Reworking a nanobody against a bacterial substrate-binding protein

The target was an ABC transporter substrate-binding protein from a Gammaproteobacteria bacterium. Its site spanned helices, strands and loops, mixing many arginines and lysines with hydrophobic patches and a few acidic residues.

Target sequence: MKTFATLALVLLSLVVQADNRTPDQVVTETAETLARHIEGKQAWLAANPAELYKLVDEVFLPVFDTDYAGRLVLGKNWRTATPEQRKKFIDTFYDFLLHSYARHVLRFERDKVRILPAASAVPDPKNTVVKSIMQLDDGTTLPVNYSLHKTKDGWRAFDVRIEGISYVQNYRNQFNAEISAKGIDAVIARLQADAAKMDTIASPGPKPAVPGAAPK

The binder was a nanobody of 124 residues, numbered here sequentially along the chain, and it began as: QVQLQESGGGLVQAGGSLRLSCATSTHISSIDEMAWFRQAPGKEREFVAVLILVLGDADYANSVKNRFTISRDNAKNTVYLQMNSLKPEDTAVYYCAALQYTDDSDLDSGYDNWGQGTQVTVSS

A model of the two together, with the target as the first chain:
């Protein structure tokens, strides 16, 4: 198993080297990298959550801007949070997302997703949306759009929008209400507890608490 | 460096409406947030509204919620503040502000760029 861990580190390093890609290439290559890493390993990864979390983190961390997404999610509460609270929230929220959604990654099918070329009339844009279409089992399609912004290390994603519903906007609205009621430290503690609860689920059956599956 | 130019201020009767404009020197797709602040004489500058351009989402101070609306026109590189049901306590200089995130920016920083302000006076 140490040999596979070493190989995963080498593959992650190769992904991080791609800094001249277009926004649609970043999304496409990340999807292809994910598909390669899970191929033939889905049952093993489902049985080994720590390895699943590590794989998902290594595939997405180079292309996701956690600091920026966390800033947007905190919204107006960012300015009243201390630098330590900001960092703890960002790390805790990412960990919560990882533990809440990593197992859904195992159902990813590259051939059911079509990623469209990015287009912009603005010279040298700083922000863009990559559109994609996901085919569902009943043959209908679902728009899944990714928001990216340009950094000095390349294009990085900070939001996903499914059927017009932004994950960042939804969490921002939820956390704004919770922080207003209980303060940011209470929200951080809740997210830590929720992530830890996912860790005690060795093999998820249908748990009602995994509906980061959208409120309908 | 983004330059901001406010316009649309003036004198209006209580209960009336004004629309403020903030034109930017760059395409607004390069700006992450645009906000309005106001400062009455002898008071500190206070938050009024923000448009999170990258999300298309807005937040408002409680004192203006349901009376003020922030919006944009991308083709004109302009953000607007529609102010309805104006009250004498809305009298202030209104400032536009913009934030551009970079990897090198301290996320703790406030808004990077500010306009010179436009006076709004609401008579009773």
């Amino acid at each position: 198993m140490k040999t596979f861990a070493t190989l995963a580190l080498v593959l992650l390093s190769l992904v991080v080297q791609a800094d001249n890609r277009t926004p649609d290439q970043v999304v496409t290559e990340t999807a292809e990298t994910l598909a390669r890493h899970i191929e033939g390993k889905q049952a093993w990864l489902a049985a080994n959550p720590a390895e699943l979390y590590k794989l998902v983190d290594e595939v997405f961390l180079p292309v996701f801007d956690t600091d920026y997404a966390g800033r947007l999610v905190l919204g107006k509460n960012w300015r009243t949070a201390t630098p330590e609270q900001r960092k703890k929230f960002i790390d805790t929220f990412y960990d919560f997302l990882l533990h809440s959604y990593a197992r859904h990654v195992l159902r990813f099918e590259r051939d059911k997703v079509r990623i469209l070329p990015a287009a912009s009339a603005v010279p040298d844009p700083k922000n863009t949306v990559v559109k994609s279409i996901m085919q569902l089992d009943d043959g209908t399609t679902l728009p899944v759009n990714y928001s990216l912004h340009k950094t000095k290390d390349g294009w990085r994603a900070f939001d996903v929008r499914i059927e017009g519903i932004s994950y960042v906007q939804n969490y921002r609205n939820q956390f704004n209400a919770e922080i207003s009621a209980k303060g940011i430290d209470a929200v951080i503690a809740r997210l830590q507890a929720d992530a830890a609860k996912m860790d005690t689920i060795a093999s998820p059956g249908p748990k009602p608490a995994v509906p980061g599956a959208a409120p309908k | 460096q983004v330059q901001l130019q406010e316009s649309g201020g003036g004198l209006v009767q209580a209960g009336g409406s004004l629309r403020l404009s903030c034109a930017t020197s760059t395409h607004i797709s390069s700006i992450d947030e645009m906000a309005w602040f106001r400062q009455a004489p002898g008071k500190e500058r206070e938050f009024v509204a923000v448009l999170i351009l990258v999300l298309g989402d807005a937040d408002y101070a409680n004192s203006v919620k349901n009376r003020f609306t922030i919006s944009r026109d991308n083709a004109k590189n302009t953000v607007y503040l529609q102010m309805n049901s104006l009250k004498p306590e809305d009298t202030a200089v209104y400032y536009c502000a913009a934030l551009q995130y970079t990897d090198d920016s301290d996320l703790d920083s406030g808004y990077d760029n500010w306009g010179q302000g436009t006076q709004v006076t609401v008579s009773s």

All structures and outcomes below were computed, and remain predictions that no measurement has verified.

In the starting design, binder E33 in CDR1 paired with target R71. In CDR2, V54 and L55 lay against target L72, while D57 and D59 paired with target R172. In CDR3, Y101 touched target Y68, L107 met target D67 and W78, and D108 paired with target R86. Each mutant was made from and compared with the reference, the best design so far.

Under the change of Y to F at position 111, interaction with the target was predicted to be disfavoured. Without its hydroxyl, the ring settled against target R79, which it had only grazed. However, CDR1 lost contacts with target V122, N127 and Y68, which may have outweighed the local gain. The change was dropped.

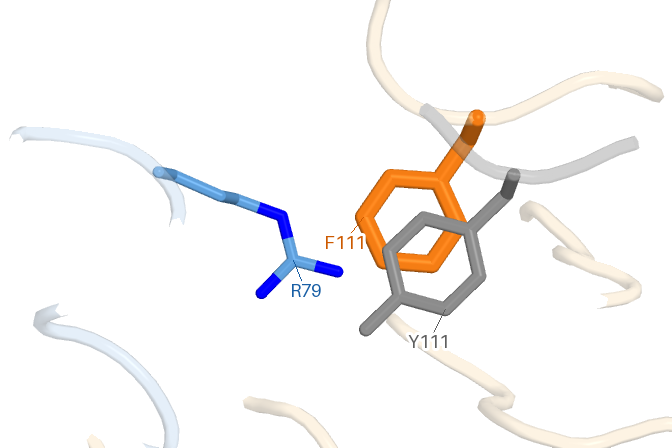
Y to F at position 111 beside target R79, with the old side chain gray, the new one orange and target residues blue. These views use one predicted model apiece and draw its polar contacts as dashes; the description keeps to bonds found in a majority of the models.

The next mutant carried H to M at position 27 and S to H at position 29; relative to the reference, modelled binding was essentially unchanged. Binder H29 took over the contact with target V122 from position 27, but the backbone hydrogen bond to target N127 was lost. New hydrogen bonds elsewhere, to target K76 and N176, possibly compensated. Neither change was kept.

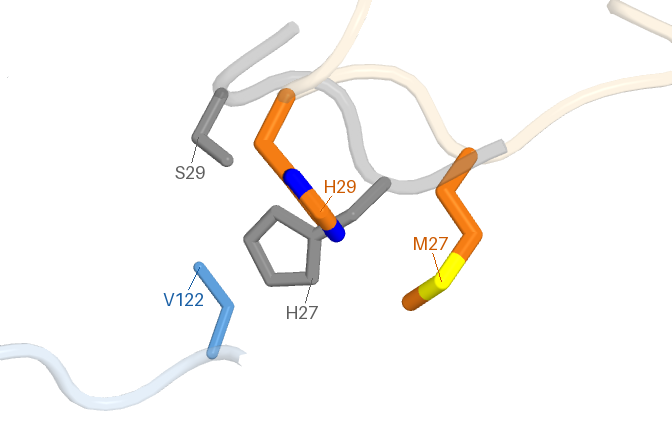
H to M at position 27 and S to H at position 29, with target V122.

As for D to N at position 108, the binder was expected to bind about as well as before. The neutral amide gave up the salt bridge to target R86, while the binder's framework gained contacts with target K76 and R79. The charge thus seemed dispensable, but the starting design remained the reference.

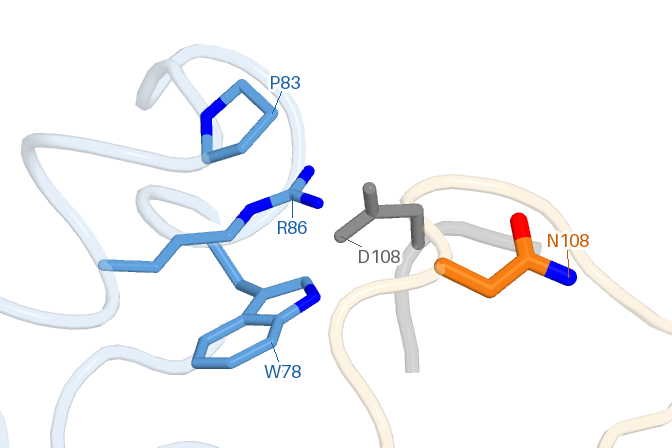
D to N at position 108, with target W78, P83 and R86.

L to F at position 55 and Y to E at position 101, applied together, yielded a looser predicted binder and were discarded. Binder F55 extended its reach to target D159 and Q169, but binder D59 lost its salt bridge to target R172. At position 101, a ring against target Y68 gave way to a negative charge near target D65. Either bulk or repulsion could have been responsible.

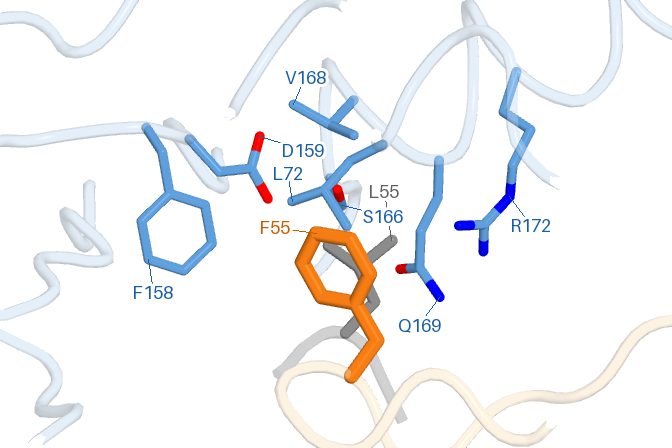
L to F at position 55, with target residues including L72, D159, V168 and Q169.

With Y to L at position 101, the computed interaction was favoured, and this mutant became the reference. Leucine kept the contact with target Y68, and its backbone gained a hydrogen bond to target K126. Binder F47 and Y60 engaged target K76, and binder D59 bonded to target N176, although CDR1 lost contacts. The benefit may have come from how the whole binder sat more than from the side chain itself.

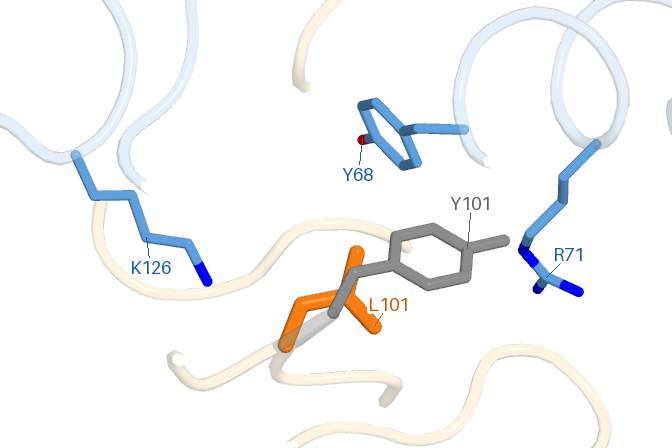
Y to L at position 101, with target Y68, R71 and K126.

For D to N at position 57 with L to M at position 107, predicted binding deteriorated sharply, and the reference stood. Binder N57 still bonded to target Q169 but could not form the salt bridge to target R172. Binder L107 had rested against target D67, Y68 and R71, with a backbone hydrogen bond to target W78, whereas methionine found no lasting contact. Two anchoring points suffered at once, so their shares of the loss could not be separated.

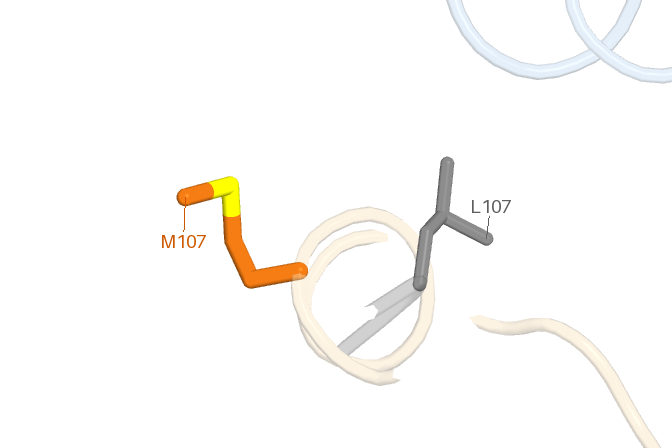
L to M at position 107, with the old binder laid onto the new pose and no target residue near enough to draw.

As for L to M at position 101 with D to T at position 103, the binder ended up binding far worse in the model. Methionine touched target Y68 and R71 but lacked the backbone bond to target K126, and threonine only brushed target T151 and K152, where aspartate had sat closely. This stretch of CDR3 had apparently loosened, and both changes were set aside.

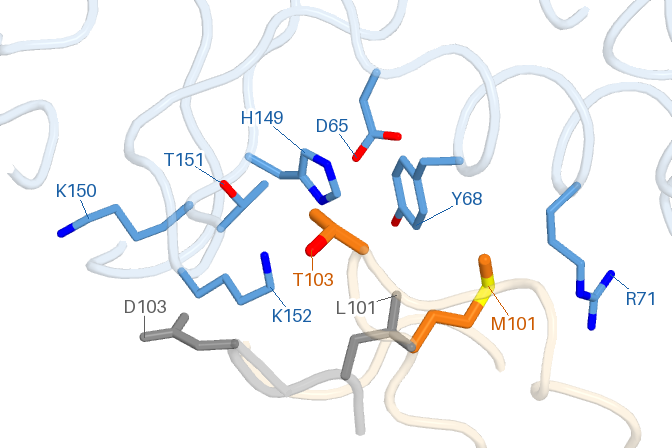
L to M at position 101 and D to T at position 103, with target residues including Y68, R71, T151 and K152.

D to P at position 103 and D to N at position 108, applied to the reference, yielded a tighter predicted binder, and both were carried forward. Proline preserved the contacts with target T151 and K152. Asparagine replaced the salt bridge to target R86 with a hydrogen bond and retained the backbone bond. Proline restricts backbone motion and may have steadied the loop, since the asparagine alone had made little difference, though that was in an earlier design.

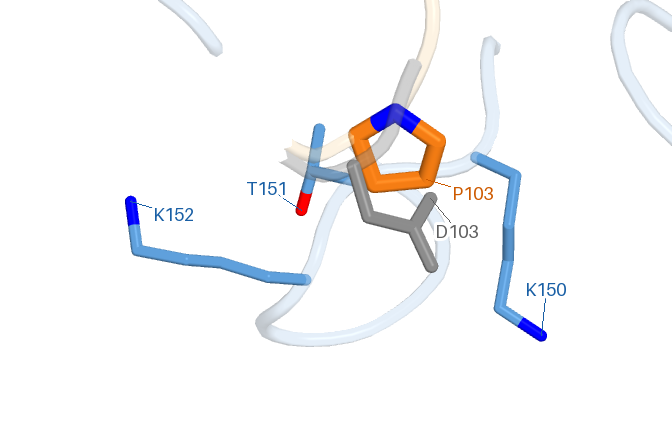
D to P at position 103, with target K150, T151 and K152.

Under L to W at position 55 and N to E at position 108, interaction was predicted to be strongly disfavoured. The old residues had contacted target L72 and R161 from position 55 and target R86 from position 108, but the mutant could not be placed reliably on the target. Both new side chains were larger, yet no trustworthy contacts were available to explain the loss. The pair was dropped.

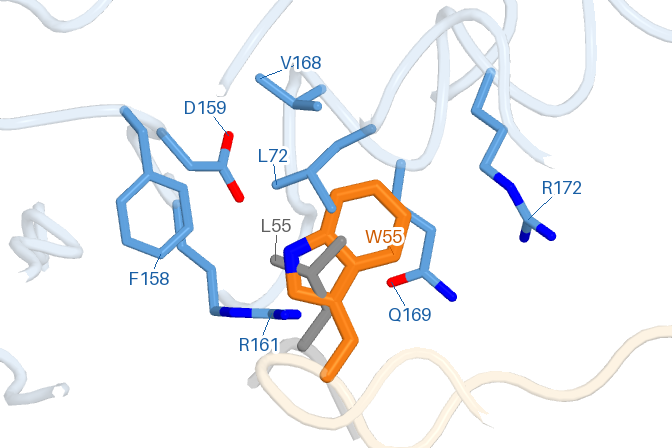
L to W at position 55, with target residues including L72, F158, R161 and V168.

Another mutant combined D to N at position 57 with P to L at position 103; modelled binding deteriorated greatly, and neither was kept. Binder N57 again lost the salt bridge to target R172, while binder L103 touched target T151 but no longer K152. The recurrence suggested that the charge at position 57 mattered, without isolating it.

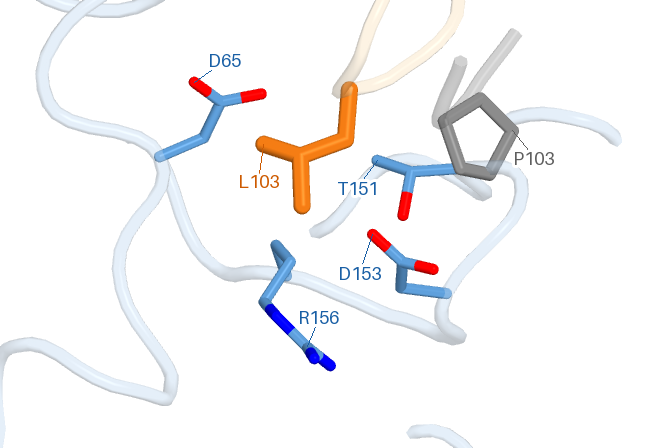
P to L at position 103, with the old binder laid onto the new pose, near target D65, T151, D153 and R156.

As for L to Y at position 101, a return to the original residue, expected binding was about the same as before. Tyrosine kept both the contact with target Y68 and the backbone bond to target K126, and also touched target H149. In this background either side chain apparently supported the same arrangement. The reference retained leucine.

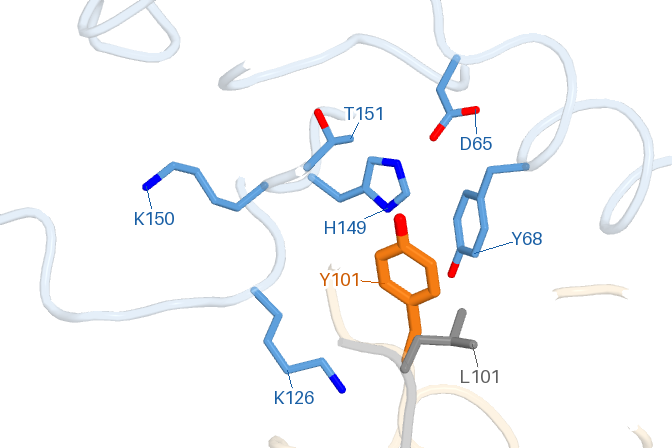
L to Y at position 101, with target residues including Y68, K126 and H149.

L to S at position 53 yielded a tighter binder in the model, which became the reference. Neither residue made a persistent contact with the target, but nearby binder L55 now lay against target Q169 and gained a backbone hydrogen bond to it. The effect was probably indirect, with the small polar residue letting CDR2 settle differently.

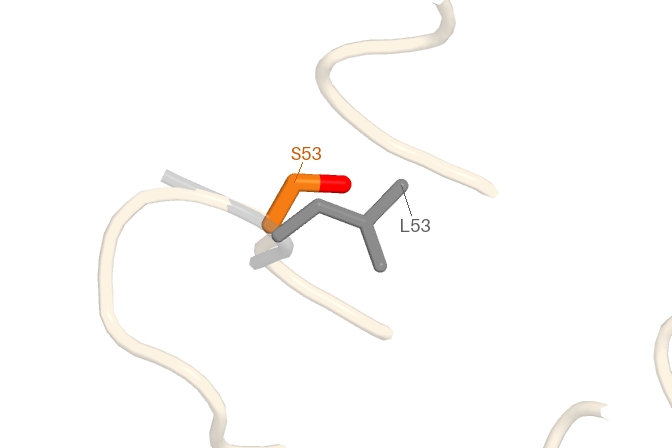
L to S at position 53, with no target residue near enough to draw.

Under L to P at position 107, the computed interaction was disfavoured, so leucine stayed. Proline still touched target Y68 but lost target D67 and the backbone bond to target W78, and binder N108 lost its bonds to target R86. Proline has a constrained ring and no backbone amide hydrogen, which plausibly suited this hydrogen-bonded segment poorly.

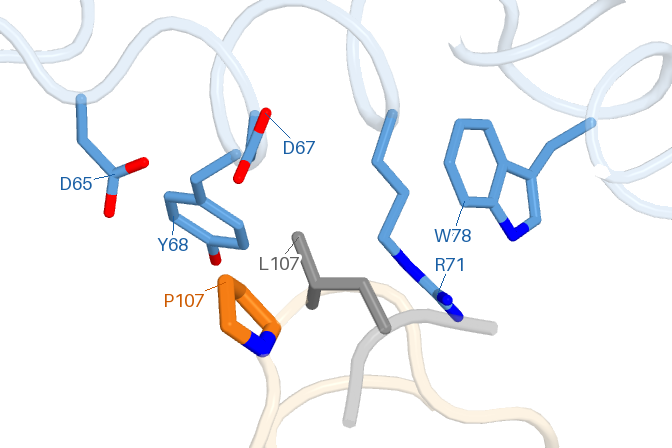
L to P at position 107, with target residues including D67, Y68 and W78.

For E to D at position 33 with D to S at position 57, predicted binding fell far below that of the reference, and both were discarded. The shorter binder D33 still paired with target R71. Serine hydrogen-bonded to target Q169 and R172 but offered no salt bridge, and binder L55 lost its hold on target Q169. This again pointed to the charge at position 57, although a cost at position 33 could not be excluded.

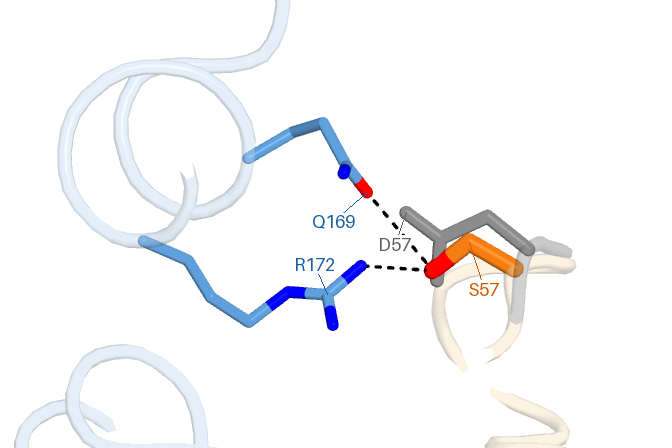
D to S at position 57, with target Q169 and R172.

As for L to G at position 55, the binder was predicted to bind far worse, and the change was rejected. Leucine had nestled against target L72, V168 and Q169, whereas the mutant had no dependable bound position. Removing the side chain likely sacrificed hydrophobic contact and made the loop more flexible.

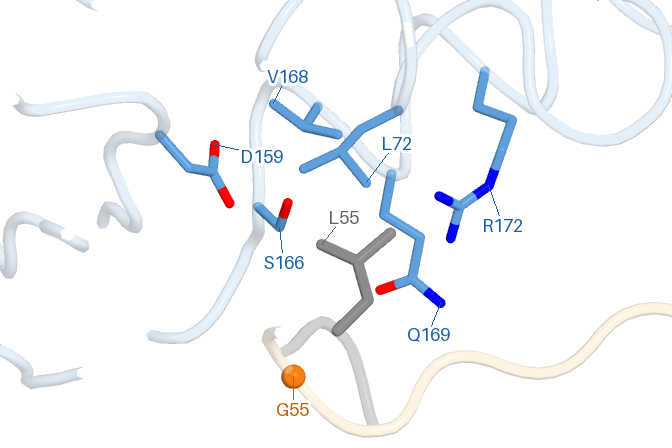
L to G at position 55, with target residues including L72, V168 and Q169.

The best design overall carried L to S at position 53, Y to L at position 101, D to P at position 103 and D to N at position 108. It was predicted to bind far better than the start, with a confidently modelled interface.

Final sequence: QVQLQESGGGLVQAGGSLRLSCATSTHISSIDEMAWFRQAPGKEREFVAVLISVLGDADYANSVKNRFTISRDNAKNTVYLQMNSLKPEDTAVYYCAALQLTPDSDLNSGYDNWGQGTQVTVSS

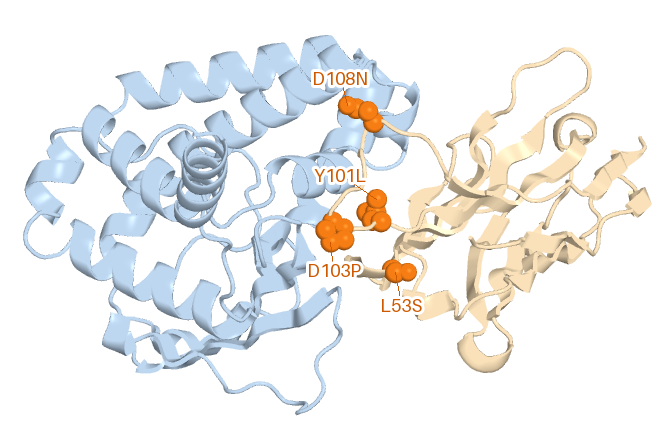
The final complex, with the target pale blue, the binder pale orange and side chains that differ from the start as orange spheres.

Against this target, the predictions favoured a CDR2 with leucine at position 55 against target L72 and V168, aspartate at 57 facing target R172, and a small serine at 53. In CDR3, they favoured leucine or tyrosine at 101 against target Y68, proline at 103 beside target T151 and K152, leucine at 107 with its backbone bonded to target W78, and asparagine or aspartate at 108 by target R86. Binder E33, paired with target R71, and framework contacts around target K76 and R79 supported this interface. The predictions argued against binder glycine at 55, proline at 107 and phenylalanine at 111 and, on the weaker evidence of paired changes, against large aromatics at 55, a neutral residue at 57 and an acid at 101.